Designing a minibinder against a sigma-70 region 4 protein

A tyrosine ringed by nonpolar and charged neighbors marked this helical site on an RNA polymerase sigma-70 region 4 domain-containing protein from Eubacteriales. All structures and binding outcomes here were computed, with no affinity measurements behind them.

Target sequence: MMTARAAALRQWIGRAKKIHDKLYPYEQAVRNLDGACGIDSICRERDRLRAKEAAARLELYDLLTNAVLPPRQFTILNLHYLQYESWTAIANKLNIERRYALQIHLQAIERLASQREINKGFLLGASP

Starting 68-residue binder: MSRFERRKRRIRRRLERKLEELRRSQENNAAVEQKISKLIFLLRMVDSDGPESYELLARIDEKIKKLS

Backbone model:
């Protein structure tokens, strides 16, 4: 079981992917409405979400680049949360078992949570 | 060519130059590989599909400066 700090951190680093997934119906709607009347509000929301995702990606980039992580832990977080790869794809790329990739993922989250000076910013803004 | 695209191109050139310098060094350690990954990420952010944003370009430029 993860500590409360580690669980909050995992939720925070997943923000970009959540926005990315939320974008899917808007990207589909823009494609399906191509040139149709009333598309402006859908396009505005798509663009807002694209901008929100970009900001979240840069914030996660800052966290990961400031952290002290073993190379494999850094790689797994980058592939999953910034490159949006599935655990199966990651395991195949690293030539390891999927279960082992998930273990490295947990170790990475715990290591990030222990580095309080680096991750202080996410806790101060965690209310939203 | 627009002012935005000119700025975008300048930032891309800086990233490409840094990336090429690392690849030419022929050092092959974890620190170099990590820096290459960072540069590739920033290149993808520069080339991402989205509305034109001077703020995004400024944030990327800020991160490039931290890599030096």

The target's Tyr61 lay near Ala54, Leu58, Phe74 and Leu82, with Arg57 and Asp62 supplying charge. The binder approached through its second and third helices and the loop between them. Each variant was made from, and compared with, the best design so far, called the incumbent. Edits always refer to binder residues.

(1) Lys38Trp and Met45Glu made predicted binding much weaker. In the starting binder's second helix, Lys38 had rested against the target's Tyr61 and Thr65, and Met45 against Ala54, Arg57 and Leu58. The variant could not be placed reliably. A bulky ring at 38 or a charge beside nonpolar surface at 45 might have been responsible.

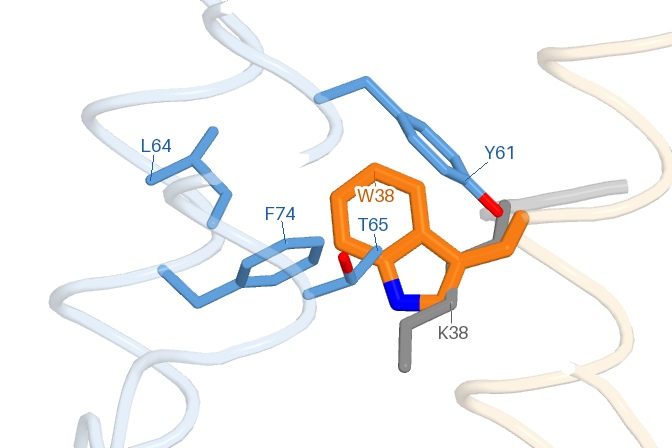
Lys38Trp near the target's Tyr61, Leu64, Thr65 and Phe74, with the old side chain gray, the new one orange and target residues blue. Dashes in these pictures mark polar contacts in a single prediction; the text counts only contacts that most of the models share.

(2) With Glu55Pro and Leu67Ile, the modelled interface improved, and both edits entered the incumbent. Position 55, early in the third helix, had no lasting target contact in either form, and position 67 only grazed the target's Tyr61. Elsewhere, the binder's Glu52 and Leu56 reached Ala54 and its Arg59 formed a salt bridge with Asp62, while Met45 left Leu58 and Pro51 left Asp47. The edited residues' own contacts did not explain the gain.

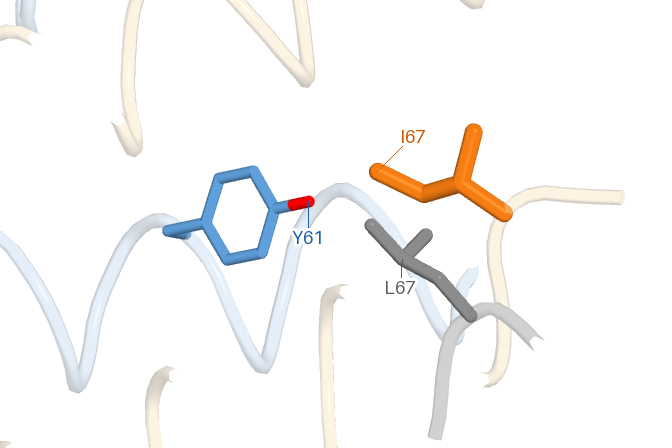
Leu67Ile beside the target's Tyr61.

(3) Phe41Lys, Arg59Lys and Ile67Leu were strongly disfavored by the calculation, which found no dependable pose. The binder's Phe41, in the second helix, had covered the target's Arg57, Leu58, Tyr61 and Leu82. The other edits were conservative, so suspicion fell on putting a positive charge into this largely nonpolar patch beside an arginine.

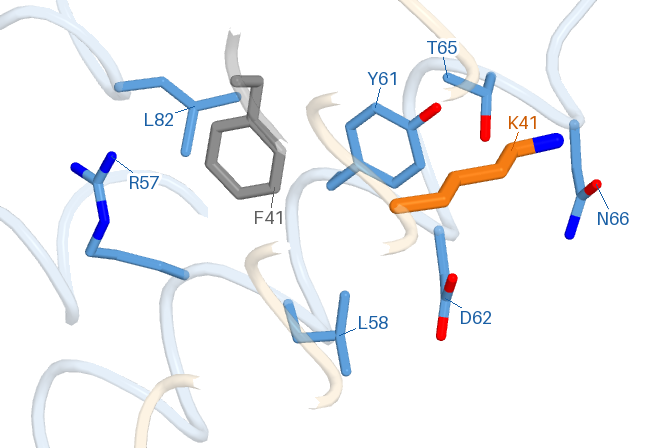
Phe41Lys, overlaid on the earlier design's pose, near the target's Arg57, Leu58, Tyr61 and Leu82.

(4) Combining Phe41Ala, Met45Ser and Glu52Leu was predicted to destabilize the complex greatly. Ala41 kept the target's Tyr61 and made a backbone hydrogen bond with Arg57, but lost Leu58 and Leu82. Ser45 traded packing on Ala54 for another hydrogen bond to Arg57. In the loop, Leu52 lost Arg50 and only brushed Ala54. The new polar contacts apparently could not repay the lost packing.

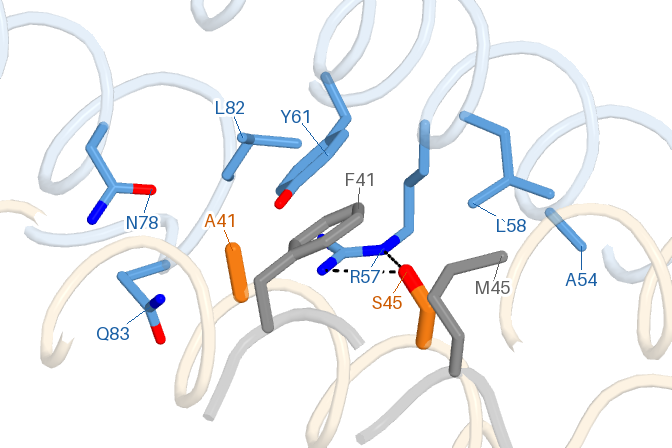
Phe41Ala and Met45Ser near the target's Ala54, Arg57, Leu58, Tyr61 and Leu82.

(5) After Gln34Phe and Arg44Ser, both in the second helix, the modelled interface deteriorated. Phe34 lay against the target's Phe74, as the glutamine had. Ser44 gave up the arginine's hydrogen bond to Gln83 for one to Arg57, and the binder's Glu52 and Ile60 slipped off Ala54 and Leu58, respectively. Those losses may have outweighed any benefit from pairing two aromatic rings.

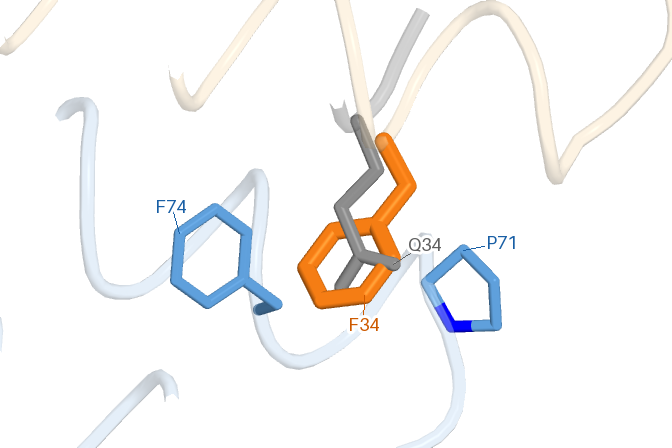
Gln34Phe beside the target's Pro71 and Phe74.

(6) Phe41Tyr and Leu56Ile were predicted to be very harmful, and no trustworthy pose emerged. Tyrosine added a hydroxyl to a ring that had sat among the target's Leu58, Tyr61 and Leu82, where a polar group might have lacked room or a partner. Isoleucine moved the branch point of a third-helix side chain that had covered Ala54 and Leu58. Either small change could have spoiled the fit.

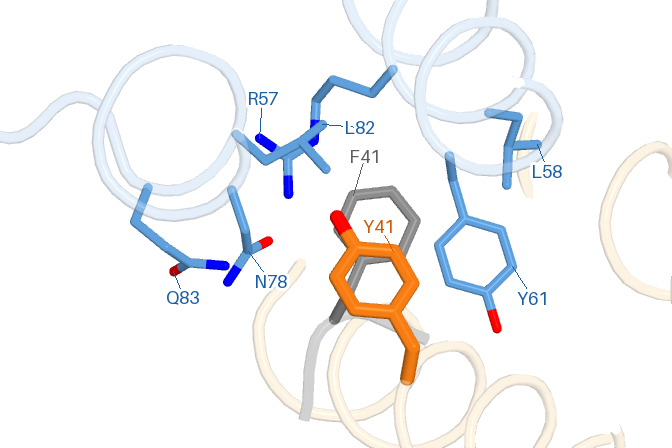
Phe41Tyr near the target's Arg57, Leu58, Tyr61 and Leu82.

(7) Arg59Glu and Lys63Arg, a turn apart on the third helix, left predicted binding far weaker. Both original residues had formed salt bridges with the target's Asp62. Arg63 preserved its bridge and still lay against Leu58 and Tyr61, whereas Glu59 kept only the Leu58 contact. Bringing a negative charge toward Asp62 was a plausible cause, though the edits were not separated.

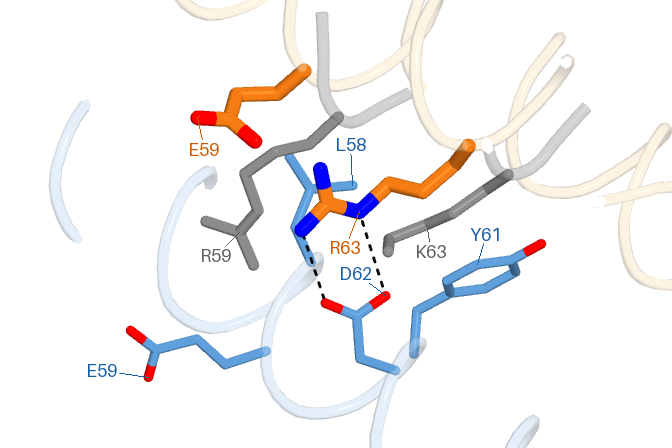
Lys63Arg and Arg59Glu near the target's Leu58, Glu59, Tyr61 and Asp62.

(8) The variant carrying Phe41Val, Leu56Met and Lys63Tyr was heavily disfavored by the calculation. Val41 kept the target's Tyr61 but exchanged Arg57, Leu58 and Leu82 for Phe74 and Asn78. Met56 lost Ala54. Tyr63 retained the lysine's packing but, being neutral, could not form its salt bridge with Asp62. Reduced bulk at 41 and lost charge at 63 were both possible culprits.

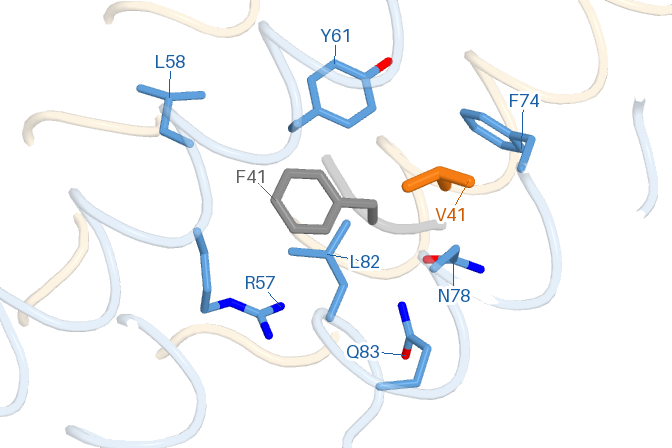
Phe41Val among the target's Tyr61, Phe74, Asn78 and Leu82.

(9) Ile60Val with Lys63Tyr was predicted to destabilize the complex severely, leaving its pose uncertain. Valine shortened a third-helix side chain that had touched the target's Leu58, and tyrosine again removed a charged partner of Asp62. Two large setbacks now shared Lys63Tyr, which suggested, without proving, that the lysine mattered.

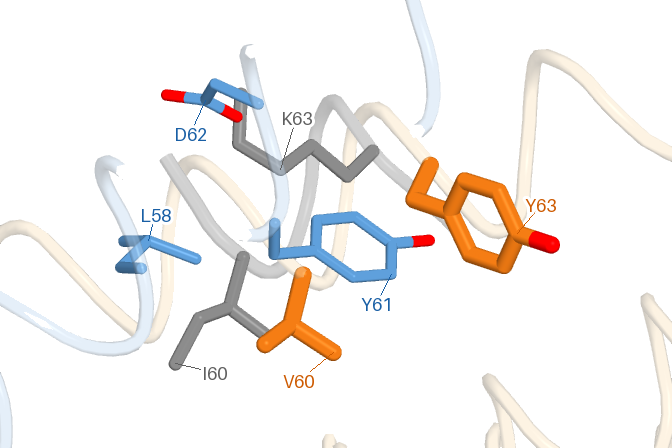
Lys63Tyr and Ile60Val, overlaid on the earlier design's pose, near the target's Leu58, Tyr61 and Asp62.

(10) Glu33Arg, Gln34Phe and Phe41Ile gave stronger predicted binding, and this variant became the incumbent. Position 33 made no consistent contact before or after. Phe34 added the target's Thr65 to the existing Phe74 contact. Ile41 left Arg57, Leu58 and Leu82 to sit against Tyr61, Phe74 and Asn78, while the binder's Met45 moved from Ala54 onto Leu58 and Tyr61. The second helix seemed to fit better around the target's two aromatic rings. However, Phe34 had appeared in a losing variant, as had a valine with the same partners as Ile41, so no single edit could take the credit.

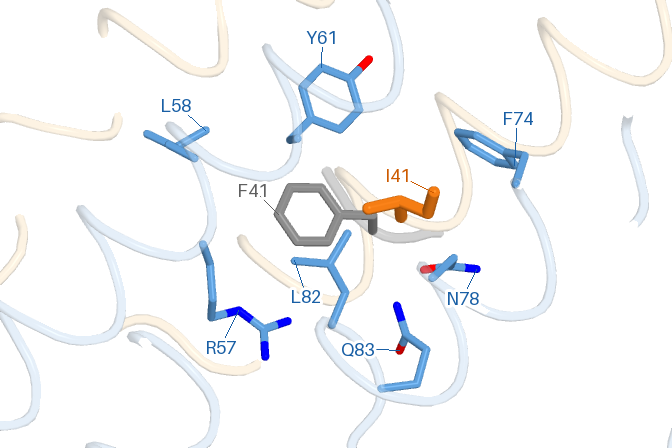
Phe41Ile among the target's Tyr61, Phe74, Asn78 and Leu82.

(11) With Met45Asn, Glu52Met and Lys63Asn, the modelled interface deteriorated sharply and the pose shifted. Asn45 hydrogen-bonded to the target's Arg57 and the backbone of Ala54, but lost Tyr61. Met52 left Asp47 and Arg50. Asn63 lost Leu58 and reduced the Asp62 salt bridge to a hydrogen bond. As in variant 4, hydrogen bonds seemed a poor substitute for a long nonpolar side chain at 45.

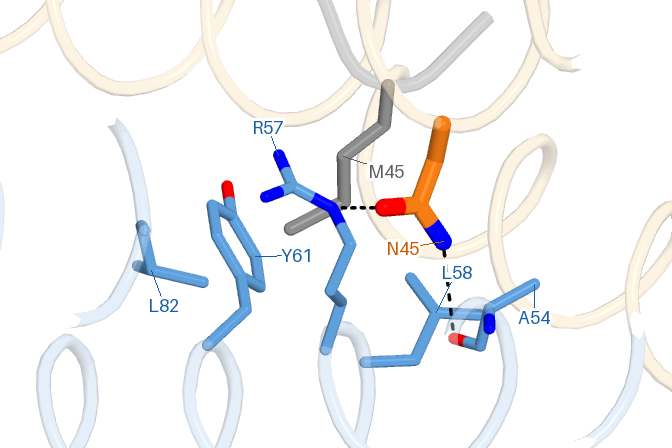
Met45Asn near the target's Ala54, Arg57, Leu58 and Tyr61.

(12) Leu42Ile, Glu52Gly and Leu56Met were predicted to be harmful. Ile42, in the second helix, still touched the target's Tyr61, and Met56 kept Ala54, Ala55 and Leu58. Gly52 escaped the glutamate's like-charge encounter with Asp47, but also lost its packing there and on Arg50. That loss, or a floppier loop, may have cost more than the binder's Asp49 recovered through a new salt bridge with Arg50.

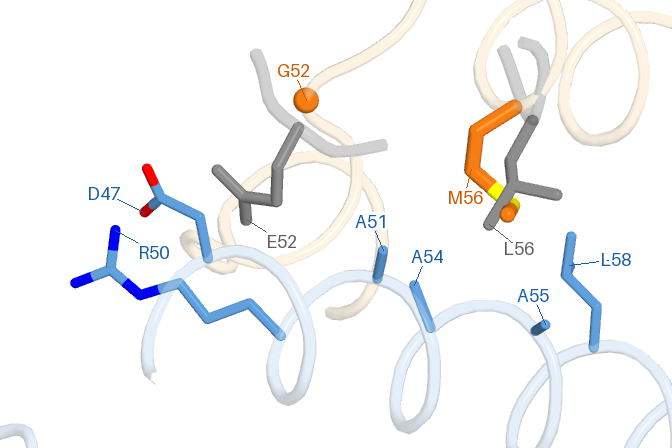
Leu56Met and Glu52Gly near the target's Asp47, Arg50, Ala54, Ala55 and Leu58.

(13) Met45Phe and Asp49Tyr were favored by the calculation and were carried forward as the new incumbent. Phe45 retained the target's Arg57, Leu58 and Tyr61 and extended to Leu82, covering the same residues that Phe41 once had. In the loop, Tyr49 settled against Ala54, which the aspartate had only skimmed. Both rings plausibly helped by burying more nonpolar surface.

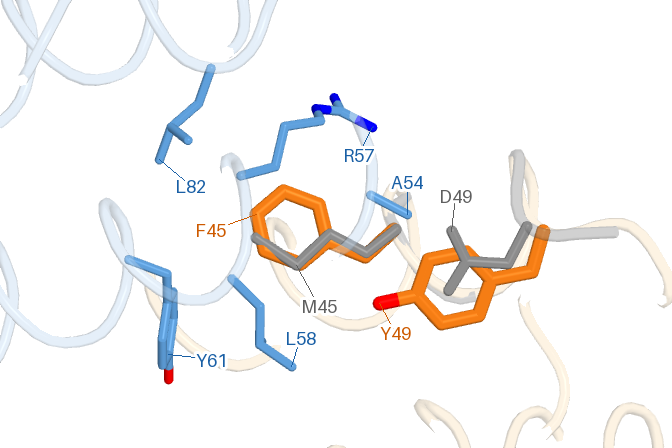
Met45Phe and Asp49Tyr near the target's Ala54, Arg57, Leu58, Tyr61 and Leu82.

(14) Ile41Pro, Arg44Tyr and Leu56Tyr weakened predicted binding substantially. Tyr44 reached the target's Arg57, Gln83 and Tyr84, and Tyr56 added Ala51 and Leu58. Yet Pro41 lost Phe74, and the binder's Phe45 came away from Tyr61 and Leu82. Proline lacks the backbone hydrogen needed within a helix, so it may have distorted the central contacts beyond what peripheral gains could offset.

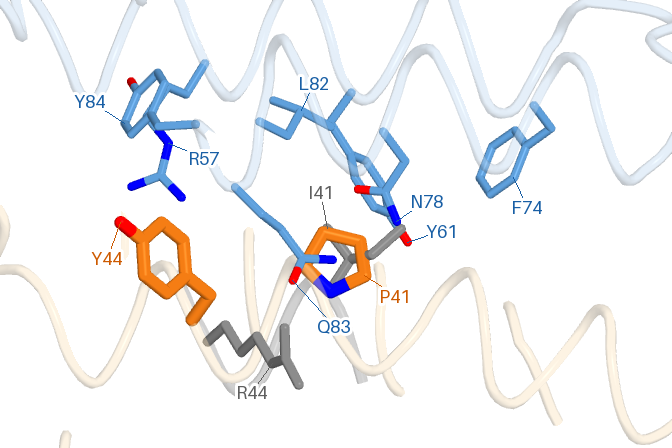
Ile41Pro and Arg44Tyr near the target's Arg57, Tyr61, Phe74, Gln83 and Tyr84.

(15) Glu21Arg, Tyr49Leu and Arg59Lys were predicted to be harmless but no real help, so the incumbent stayed. Position 21, in the first helix, had no stable contact either way. Lys59 preserved the positive charge and the contact with the target's Leu58. Leu49 only grazed Ala54, while the binder's Phe45 moved onto it from Tyr61 and Leu82. Neither Tyr49 nor those particular Phe45 contacts appeared indispensable.

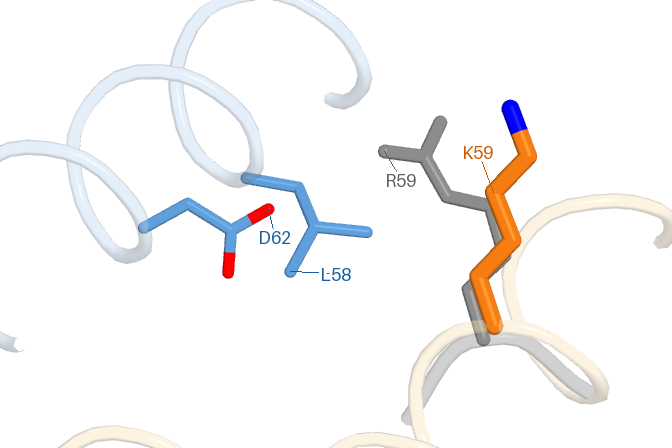
Arg59Lys beside the target's Leu58 and Asp62.

(16) Under Phe45Val, Arg59Leu and Lys63Glu, the modelled interface deteriorated markedly. The short Val45 reached only the target's Leu58, abandoning Arg57, Tyr61 and Leu82. Leu59 kept Leu58 but carried no charge, and Glu63 replaced the salt bridge to Asp62 with a close approach of two negative groups. Poorer packing and repulsion probably both contributed.

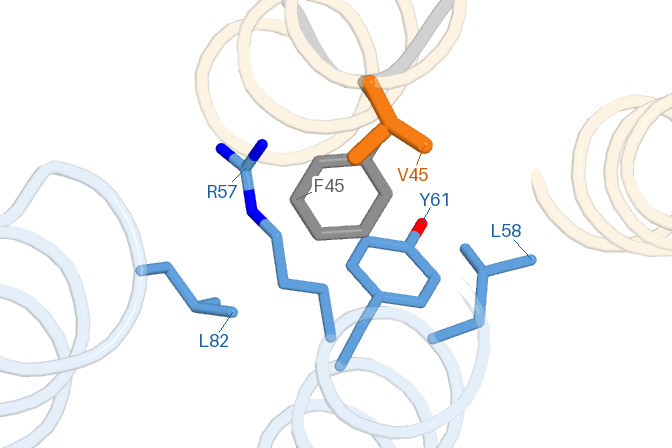
Phe45Val near the target's Arg57, Leu58, Tyr61 and Leu82.

(17) Phe45Leu and Ser48Asp left predicted binding essentially unchanged, and neither was kept. Leu45 held the target's Arg57, Leu58 and Tyr61 but fell short of Leu82. At the end of the second helix, Asp48 turned the serine's hydrogen bond with Arg57 into a salt bridge. A loss and a gain may have cancelled, or both edits may have mattered little.

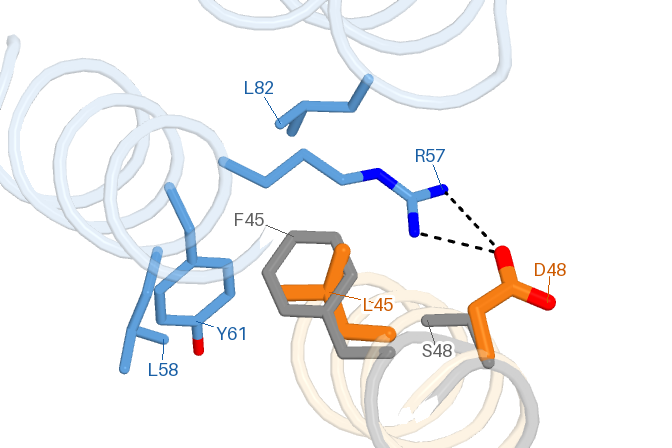
Phe45Leu and Ser48Asp near the target's Arg57, Leu58, Tyr61 and Leu82.

(18) Glu52Asp and Leu56Val were predicted to destabilize the complex. Asp52 gained a salt bridge with the target's Arg50, but lost packing on Asp47 and Ala51 while its charge stayed near Asp47. Val56 exchanged Ala54 and Ala55 for Leu58. The binder's Lys38 and Ile60 also lost Tyr61 and Leu58, respectively, suggesting that the shorter side chains seated the binder less well.

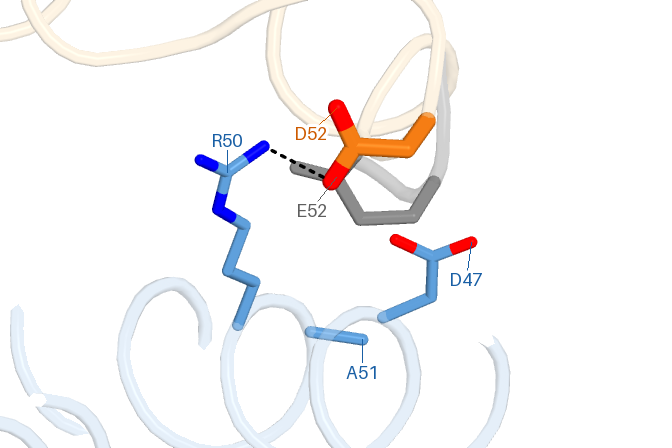
Glu52Asp near the target's Asp47, Arg50 and Ala51.

Variant 13 was the best design overall, with a confidently modelled interface and much stronger predicted binding than the start. It carried Glu33Arg, Gln34Phe, Phe41Ile, Met45Phe, Asp49Tyr, Glu55Pro and Leu67Ile.

Final binder: MSRFERRKRRIRRRLERKLEELRRSQENNAAVRFKISKLIILLRFVDSYGPESYPLLARIDEKIKKIS

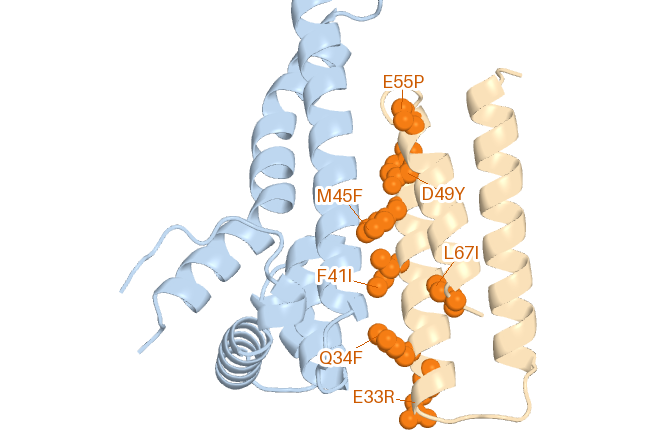
The final complex, with the target pale blue, the binder pale orange and side chains that differ from the start shown as orange spheres.

Because every variant combined edits, the preferences at individual positions remained inferences. Above all, the predictions favored a nonpolar second-helix face around the target's Tyr61. The binder's Phe34 covered Thr65 and Phe74, Ile41 fitted against Tyr61, Phe74 and Asn78, and Lys38 and Leu42 added packing on Tyr61. Position 45 called for a sizeable hydrophobic side chain, such as phenylalanine or leucine, over Arg57 and Leu58.

Along the third helix, the predictions favored Leu56 against the target's Ala54 and Ala55, Ile60 against Leu58, and positive charge near Asp62, from Lys63 and either arginine or lysine at 59. At the edge, the binder's position 48 accepted serine or aspartate facing Arg57, and 49 accepted tyrosine or leucine. Glu52 was best kept, despite its proximity to the target's Asp47.

The changes to avoid, according to the predictions, were small or polar side chains at binder positions 41 and 45, proline at 41, acidic residues at 59 or 63, and replacing Leu56 or Lys63. New hydrogen bonds and salt bridges at the rim did not rescue variants that had given up nonpolar packing.